Reviewing a minibinder against a NusG domain-containing protein

The target was a NusG domain-containing protein from Bacteria division TA06. Its site consisted mainly of strands, with adjoining loops and short helical stretches.

Target sequence: MVVLRAALAAGEYCVIFAGDEEFGRFPLSKDRTVHVPGPLGTTDVVIRQGSVRVVDSPCPHRVCVSMGEKRRSGETVACVPNRVLVLVCSRRGSGVDAITR

Starting binder, 94 residues: GLLKDLEKLREELREKSKEAMKKAKEKGIDERFVEIHLINVSGIFNALDWLKKLYKKGKLPVSDEEFEEFLKNFKEELKKHKKFFEDVIEGKVN

Modelled complex:
Amino acid sequence: MVVLRAALAAGEYCVIFAGDEEFGRFPLSKDRTVHVPGPLGTTDVVIRQGSVRVVDSPCPHRVCVSMGEKRRSGETVACVPNRVLVLVCSRRGSGVDAITR
Amino acid sequence: GLLKDLEKLREELREKSKEAMKKAKEKGIDERFVEIHLINVSGIFNALDWLKKLYKKGKLPVSDEEFEEFLKNFKEELKKHKKFFEDVIEGKVN
């Protein structure tokens, strides 16, 4: 049961979408605050010490804020009404898997 | 596969959340606790549909294996909410 989460690789970067378009890619190794625009206003995404989380959002229920920190490849944070999606990815990313085939 | 499992969970959670809300009302349990879980479940499925859309459009810069990891994480989070609704239905939540 817990084994699945323990098998996930540590995240190396995150990909942030604003709507259906990639907003940017940000290494988890560099602390920063990312201000992501959305239809309801700005969503603040914080990268700190290898993790990423939403710290502020205009979404009415603030579900994405309550989801907490994410740090493992395959984890996500979504602020759906404000159209912000954060994906945690590994150093191997999509390119590494393609090369090994 | 995982997508079929997730669609099955969607239907199960739709029914379980309705039953849990009804039970909470009958027993005077604070409905806001059930509502929070329901909102999270709705958000997870909206994010899943969004992720699937990006994947189909070739806009998701992840391998097929990484995509499956996201699906597995969604499934595990949804199981936690299902467990909560089941606990409410069974009278294990005050």
């Amino acid at each position: 049961m817990v084994v699945l989460r323990a098998a996930l690789a540590a995240g190396e970067y995150c990909v942030i979408f604003a709507g259906d378009e990639e907003f940017g890619r940000f290494p988890l190794s560099k602390d920063r605050t990312v201000h992501v625009p959305g239809p309801l206003g700005t969503t603040d995404v914080v990268i700190r010490q290898g993790s990423v989380r939403v710290v502020d959002s205009p979404c009415p229920h603030r579900v994405c804020v309550s989801m907490g920190e994410k740090r493992r490849s395959g984890e996500t944070v979504a602020c759906v009404p404000n159209r912000v999606l954060v994906l945690v990815c590994s150093r191997r990313g999509s390119g590494v898997d393609a090369i090994t085939r | 596969g995982l997508l079929k499992d997730l669609e099955k969970l969607r239907e199960e959670l739709r029914e379980k959340s309705k039953e849990a809300m009804k039970k909470a009302k009958e027993k005077g349990i604070d409905e806001r606790f059930v509502e929070i879980h329901l909102i999270n479940v709705s958000g997870i499925f909206n994010a899943l549909d969004w992720l699937k859309k990006l994947y189909k459009k070739g806009k998701l810069p992840v391998s097929d294996e990484e995509f499956e990891e996201f699906l597995k994480n969604f499934k595990e989070e949804l199981k936690k909410h299902k467990k909560f609704f089941e606990d409410v239905i069974e009278g294990k939540v005050n």

All structures and binding effects described here were predicted by computation, not measured.

At the start, the binder's second helix laid Trp50, Leu51 and Leu54 across a hydrophobic patch that included target Phe17, Leu85 and Leu87. Beside it, binder Lys53, Lys57 and Lys59 formed salt bridges with target Asp20 or Glu21. A loop led on to the binder's third helix, where Phe70 rested against target Gly74, Glu75, Thr76 and Leu87. Each mutant was made from the best design so far and compared with it.

1. With A47L, L51I and L54F, predicted engagement with the target faded sharply. On the second helix, binder Ala47 had grazed target Ala78, binder Leu51 had met target Leu87, and binder Leu54 had leaned on target Phe17 and Asp20. The mutant could not be placed reliably. Larger side chains may have crowded this face, but no single swap could be blamed.

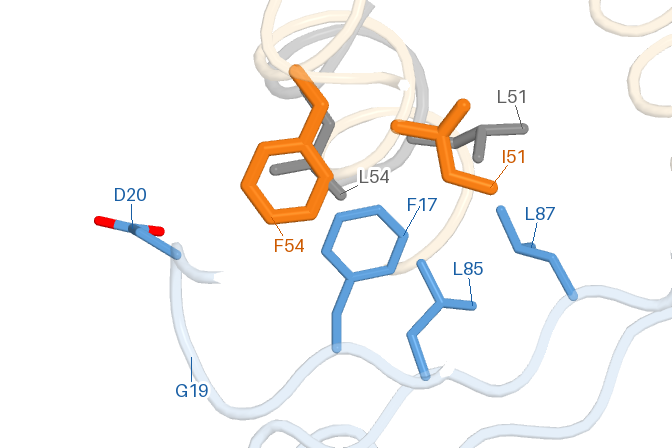
The L54F and L51I swaps near target Phe17, Asp20 and Leu87, with old side chains gray, new ones orange and target residues blue. Here and below, any dashes link polar atoms that lie close in one sampled model; the discussion ignores those that don't recur across predictions.

2. Judged against the starting design, the W50F and E66D mutant's modelled hold was looser. Binder Phe50 kept the tryptophan's contacts with target Arg83, Val84 and Leu85 but lost target Gly19 and Val80. On the third helix, binder Asp66 gave up the glutamate's contact with target Gly93. Both replacements were smaller, so reduced reach was a plausible cause.

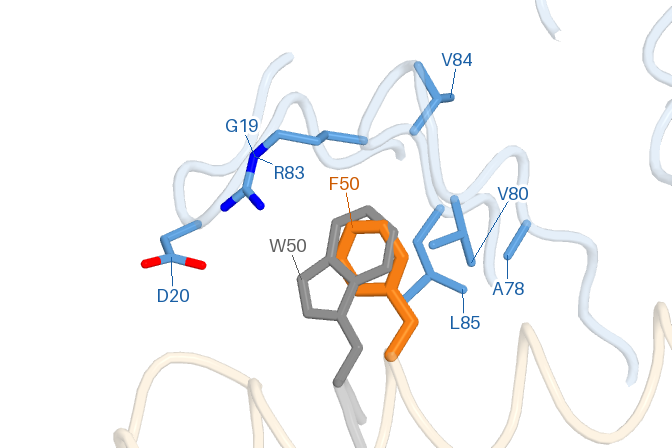
The W50F swap among target Gly19, Val80, Arg83, Val84 and Leu85.

3. When L51A, F70L and E77D were introduced, predicted binding declined steeply. Binder Leu51 and Phe70 had both touched target Leu87, whereas binder Glu77 had no lasting partner. No dependable arrangement of the complex emerged. Trimming both hydrophobic side chains probably left their shared patch poorly covered.

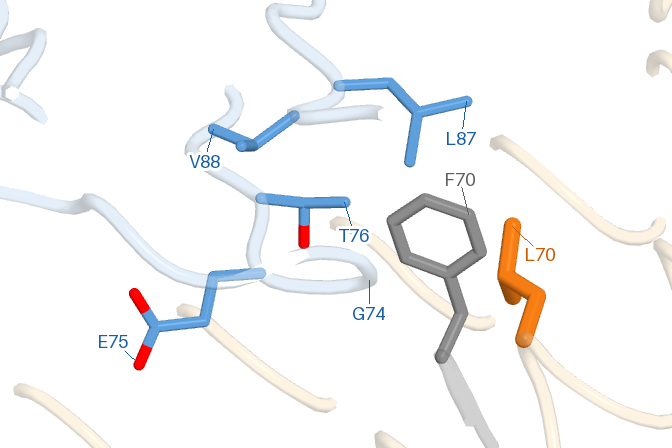
The F70L swap beside target Gly74, Thr76 and Leu87.

4. The P61E and F70L mutant was expected to engage the target far more weakly. Pro61, in the binder's loop, had rested on target Val15, Phe17 and Arg25, and binder Phe70 had spanned the strands carrying target Thr76 and Leu87. Without a trustworthy model of the new complex, the effects of losing each ring could not be separated.

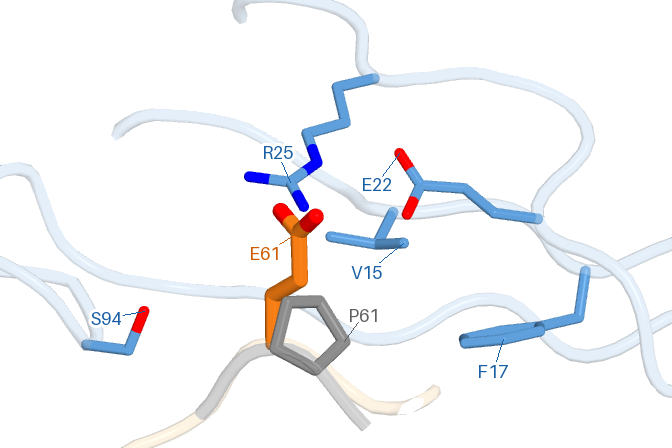
The P61E swap, laid onto the earlier design's pose, near target Val15, Phe17 and Arg25.

5. With A47S and E69R, the computed hold was neither firmer nor looser. Binder Ser47 gained a hydrogen bond to target Thr76. Binder Arg69 lost the glutamate's hydrogen bond to target Ser73 and only brushed target Ala7, Ser73 and Ser90. Gain and loss may have cancelled, and neither swap was kept.

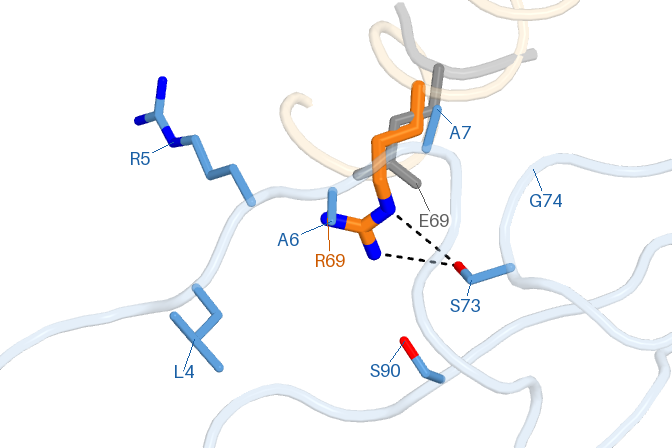
The E69R swap near target Ala7, Ser73 and Ser90.

6. When N46M and E66M were introduced, predicted binding improved. On the second helix, binder Met46 lay against target Val80, as the asparagine had. Binder Met66 exchanged the glutamate's contact with target Gly93 for target Ser73 and Cys89. Flexible, nonpolar methionine plausibly suited the valine and cysteine better than polar groups did, though neither swap was tested alone. Both were carried forward in the new best design so far.

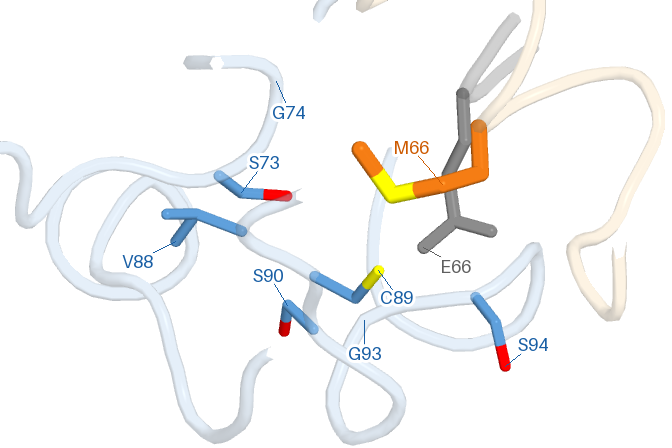
The E66M swap beside target Ser73, Cys89 and Gly93.

7. The N40I and F70L mutant's modelled engagement faded greatly. On the second helix, binder Ile40 settled against target Val63, which the asparagine had only skimmed. Binder Leu70, however, retained just target Leu87, losing target Gly74, Thr76 and Val88, while binder Leu51 moved from target Leu87 to Leu85. Leucine apparently could not cover the surface that the flat aromatic ring had.

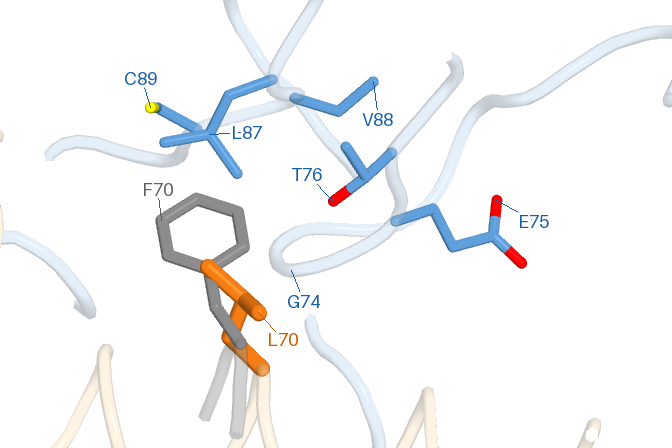
The F70L swap among target Gly74, Thr76, Leu87 and Val88.

8. Against the best design so far, L60W, M66N and N73H gave a far looser predicted hold. In the loop, binder Trp60 met target Leu87, whereas the leucine had met target Phe17. Binder Asn66 lost the methionine's packing, and binder His73 lacked the asparagine's hydrogen bond to the backbone of target Gly74. The binder shifted, perhaps to accommodate the tryptophan, and its Phe70 came away from target Leu87.

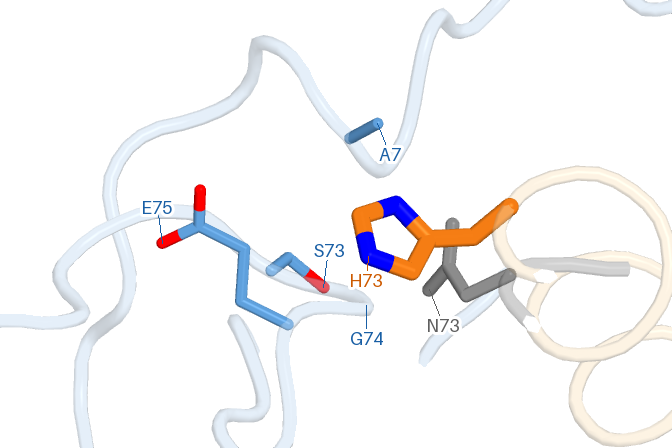
The N73H swap near target Ala7, Ser73 and Gly74.

9. With G43P, L54F and F70Y in place, computed binding declined severely. Binder Pro43 gained contact with target Val80, binder Phe54 kept the leucine's partners, and binder Tyr70 hydrogen-bonded to the backbone of target Val88 instead of packing against that residue. Elsewhere, binder Pro61 lost target Phe17 and binder Met66 lost target Cys89. Proline may have strained the second helix, or the added bulk may have disturbed the fit.

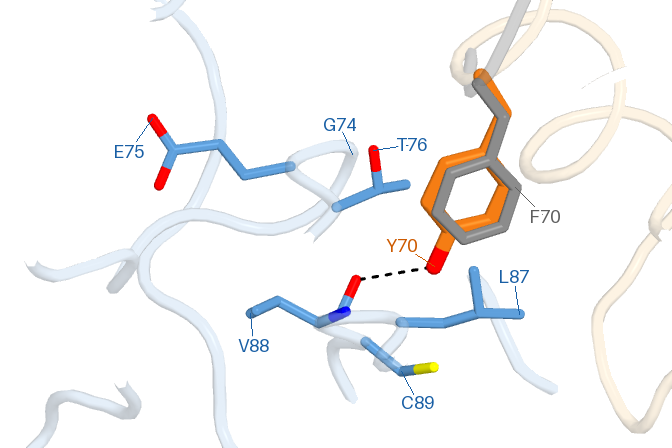
The F70Y swap beside target Gly74, Thr76, Leu87 and Val88.

10. The L54I and V62L mutant's predicted engagement fell a long way. Binder Ile54 kept target Phe17 but lost the leucine's contact with target Asp20. In the loop, binder Leu62 pressed on target Cys89, which the valine had scarcely reached, while binder Pro61 lost target Val15. Isoleucine's branching near the backbone may have fitted poorly, but these modest changes did not explain so large a loss.

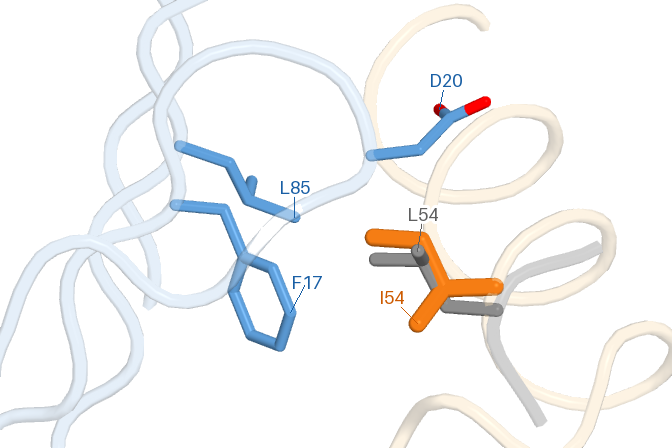
The L54I swap near target Phe17, Asp20 and Leu85.

11. Judged against the best design so far, the W50F and F70Q mutant's expected hold was much looser. Binder Phe50 preserved the packing but, lacking tryptophan's ring nitrogen, lost a hydrogen bond to the backbone of target Gly19. Binder Gln70 bonded to the backbone of target Gly74 but left target Thr76, Leu87 and Val88, and the binder changed position. The new polar bond seemed a poor substitute for hydrophobic cover.

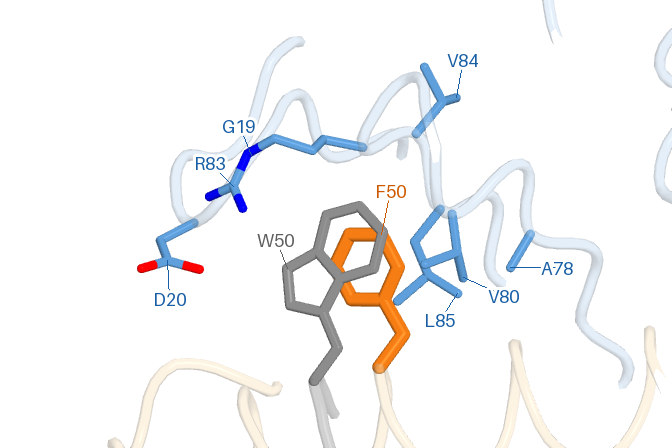
The W50F swap beside target Gly19, Arg83, Val84 and Leu85.

12. When K27E, N40I and K79E were introduced, predicted binding held steady, and none was retained. Binder positions 27 and 79, on the first and third helices, made no lasting target contact with either charge. Binder Ile40 only grazed target Val63, like the asparagine. Tolerance of N40I here suggested that F70L had driven the loss in mutant 7.

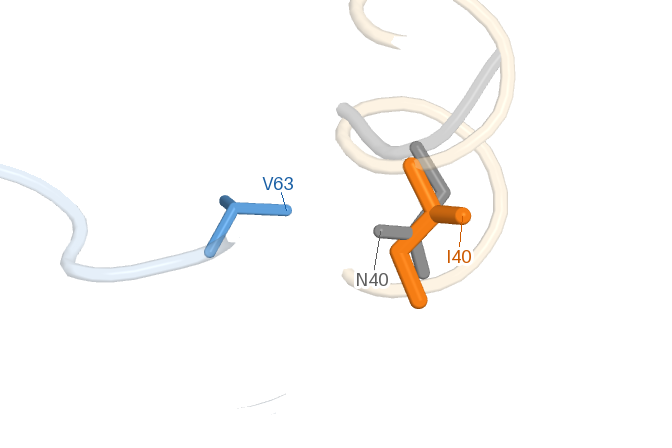
The N40I swap next to target Val63.

13. With M46I, W50T and F70W, modelled engagement faded drastically. Binder Met46 had covered target Val80, and the binder's Trp50 and Phe70 had spread over the patch around target Leu85 and Leu87. No credible placement was found for the mutant. Threonine may have been too small for one aromatic position and tryptophan too large for the other.

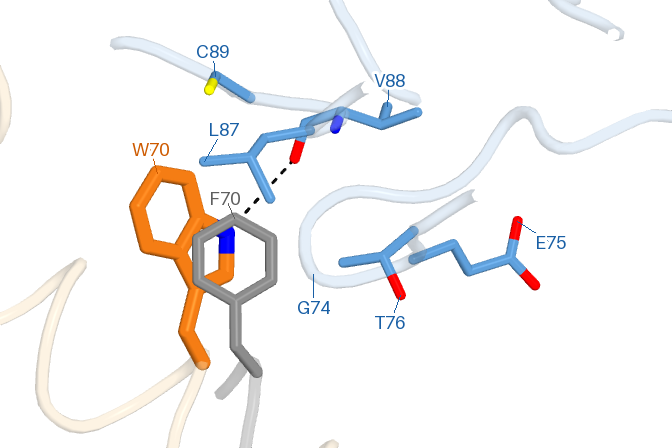
The F70W swap among target Gly74, Thr76, Leu87 and Val88.

14. The S17A, N40D and W50F mutant had a far looser computed hold. Binder position 17, on the first helix, stayed out of the interface, and binder Asp40 lost a faint touch on target Val63. Binder Phe50 gained target Phe17 but gave up target Val84 and the hydrogen bond to target Gly19. Losing that bond and placing a charge near a valine could both have contributed.

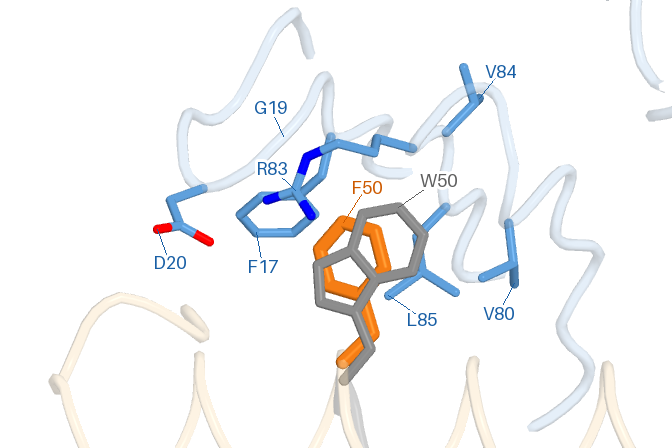
The W50F swap near target Phe17, Gly19, Arg83 and Leu85.

15. When L51I, V62D and F74D entered the best design so far, predicted binding declined. Binder Ile51 kept target Leu87 and added target Thr76 and Leu85. Binder Asp62 made only glancing contacts, and binder Asp74, on the third helix, lost the phenylalanine's light touch on target Thr76. Binder Leu60, Met66 and Phe70 also lost some packing. Putting charges in hydrophobic positions may have unsettled these neighbours.

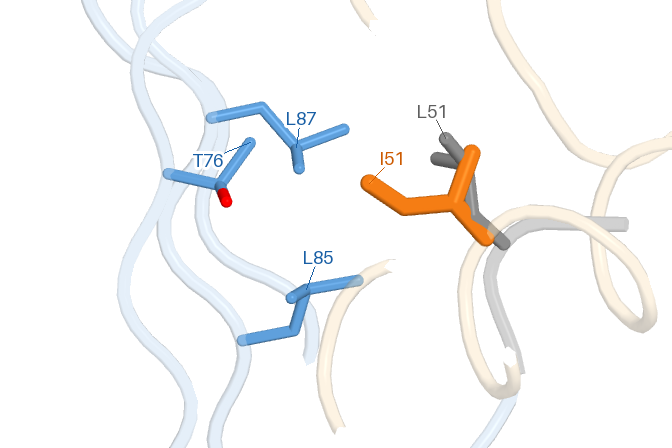
The L51I swap beside target Thr76, Leu85 and Leu87.

16. With G43A, P61E and E65D, predicted engagement intensified. Binder Glu61 traded the proline's packing for a hydrogen bond from its own backbone to target Arg25. Binder Ala43 and Asp65 had no steady partners, although binder Glu65 had brushed target Ser94 and Gly95. Alanine may have steadied the second helix, or the loop may have sat better without proline, but no swap could be credited alone. All three were carried forward.

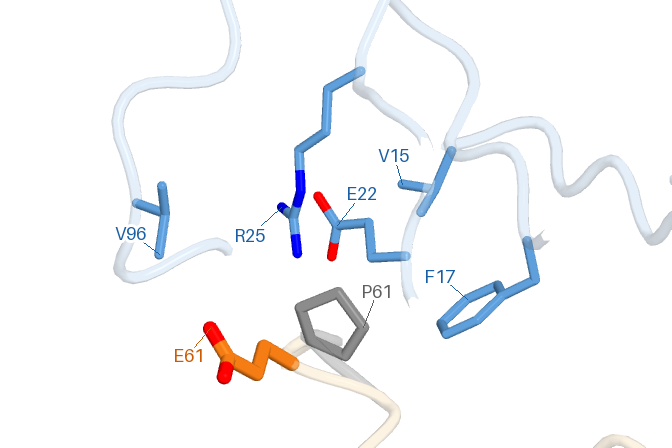
The P61E swap near target Val15, Phe17 and Arg25.

17. Judged against this new best design so far, the E61P, F70L and F74Q mutant's modelled hold was far looser. Binder Pro61 recovered its earlier packing in place of the backbone bond. Binder Leu70 lost target Thr76 and Val88, while binder Gln74 hydrogen-bonded to target Thr76, against which the phenylalanine had packed. Reduced aromatic cover around that threonine was a likely contributor.

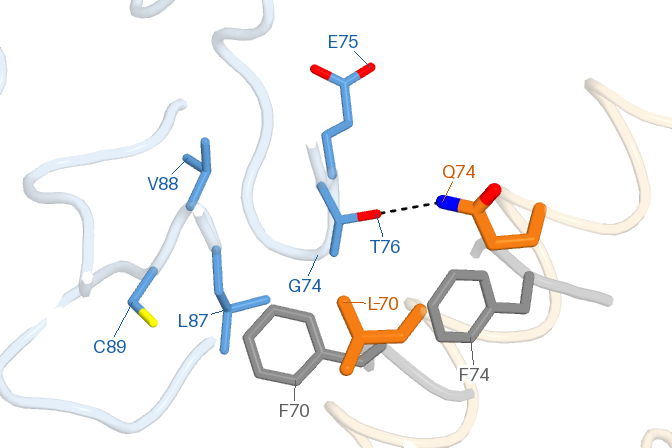
The F70L and F74Q swaps near target Gly74, Thr76, Leu87 and Val88.

18. When L54F and F70Y were introduced, predicted binding declined sharply. Binder Phe54 retained target Phe17 and Asp20, and binder Tyr70 again bonded to the backbone of target Val88. Yet the binder moved, and its Lys57, Lys59 and Glu61 lost their respective links to target Asp20, Glu21 and Arg25. Extra bulk probably displaced it, which suggested that mutant 9 would have suffered even without its proline.

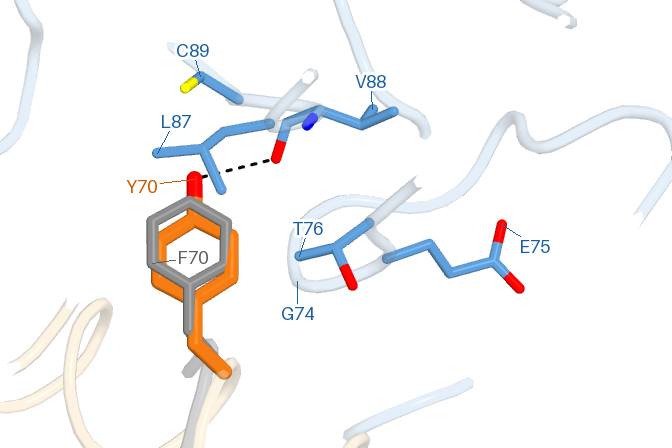
The F70Y swap among target Gly74, Thr76, Leu87 and Val88.

The overall best was mutant 16, which differed from the start by G43A, N46M, P61E, E65D and E66M. It was predicted to bind far better than the starting design, with a confidently modelled interface.

Final binder: GLLKDLEKLREELREKSKEAMKKAKEKGIDERFVEIHLINVSAIFMALDWLKKLYKKGKLEVSDDMFEEFLKNFKEELKKHKKFFEDVIEGKVN

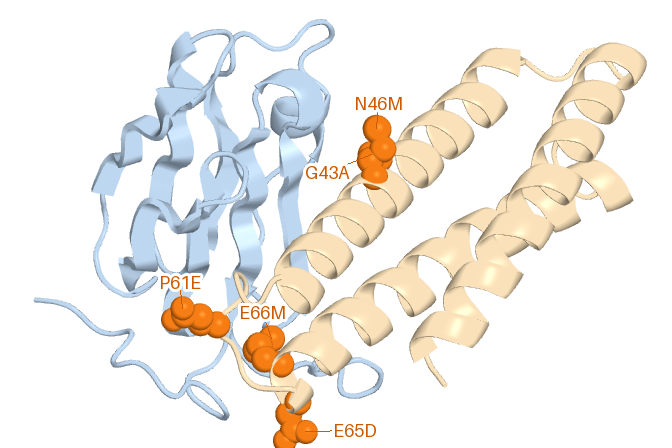
The whole final complex, with the target pale blue, the binder pale orange and side chains that differ from the start as orange spheres.

The predictions favored a closely fitted hydrophobic centre built on two binder aromatics: Phe70 over target Gly74, Thr76, Leu87 and Val88, and Trp50 over target Gly19, Val80 and Arg83 through Leu85. Beside them, they favored leucines at binder positions 51 and 54, facing target Leu87 and Phe17. Every mutant that altered any of these four fared worse, although each carried more than one swap.

Around that centre, the best model had binder methionines at 46 and 66, against target Val80 and Cys89, and binder lysines at 53, 57 and 59, never varied, opposite target Asp20 and Glu21. Its loop reached target Arg25 through the backbone and did not need proline. The predictions argued against resizing the central side chains or putting charges into the hydrophobic positions that flank them. They gave no support for trading aromatic packing for an extra hydrogen bond.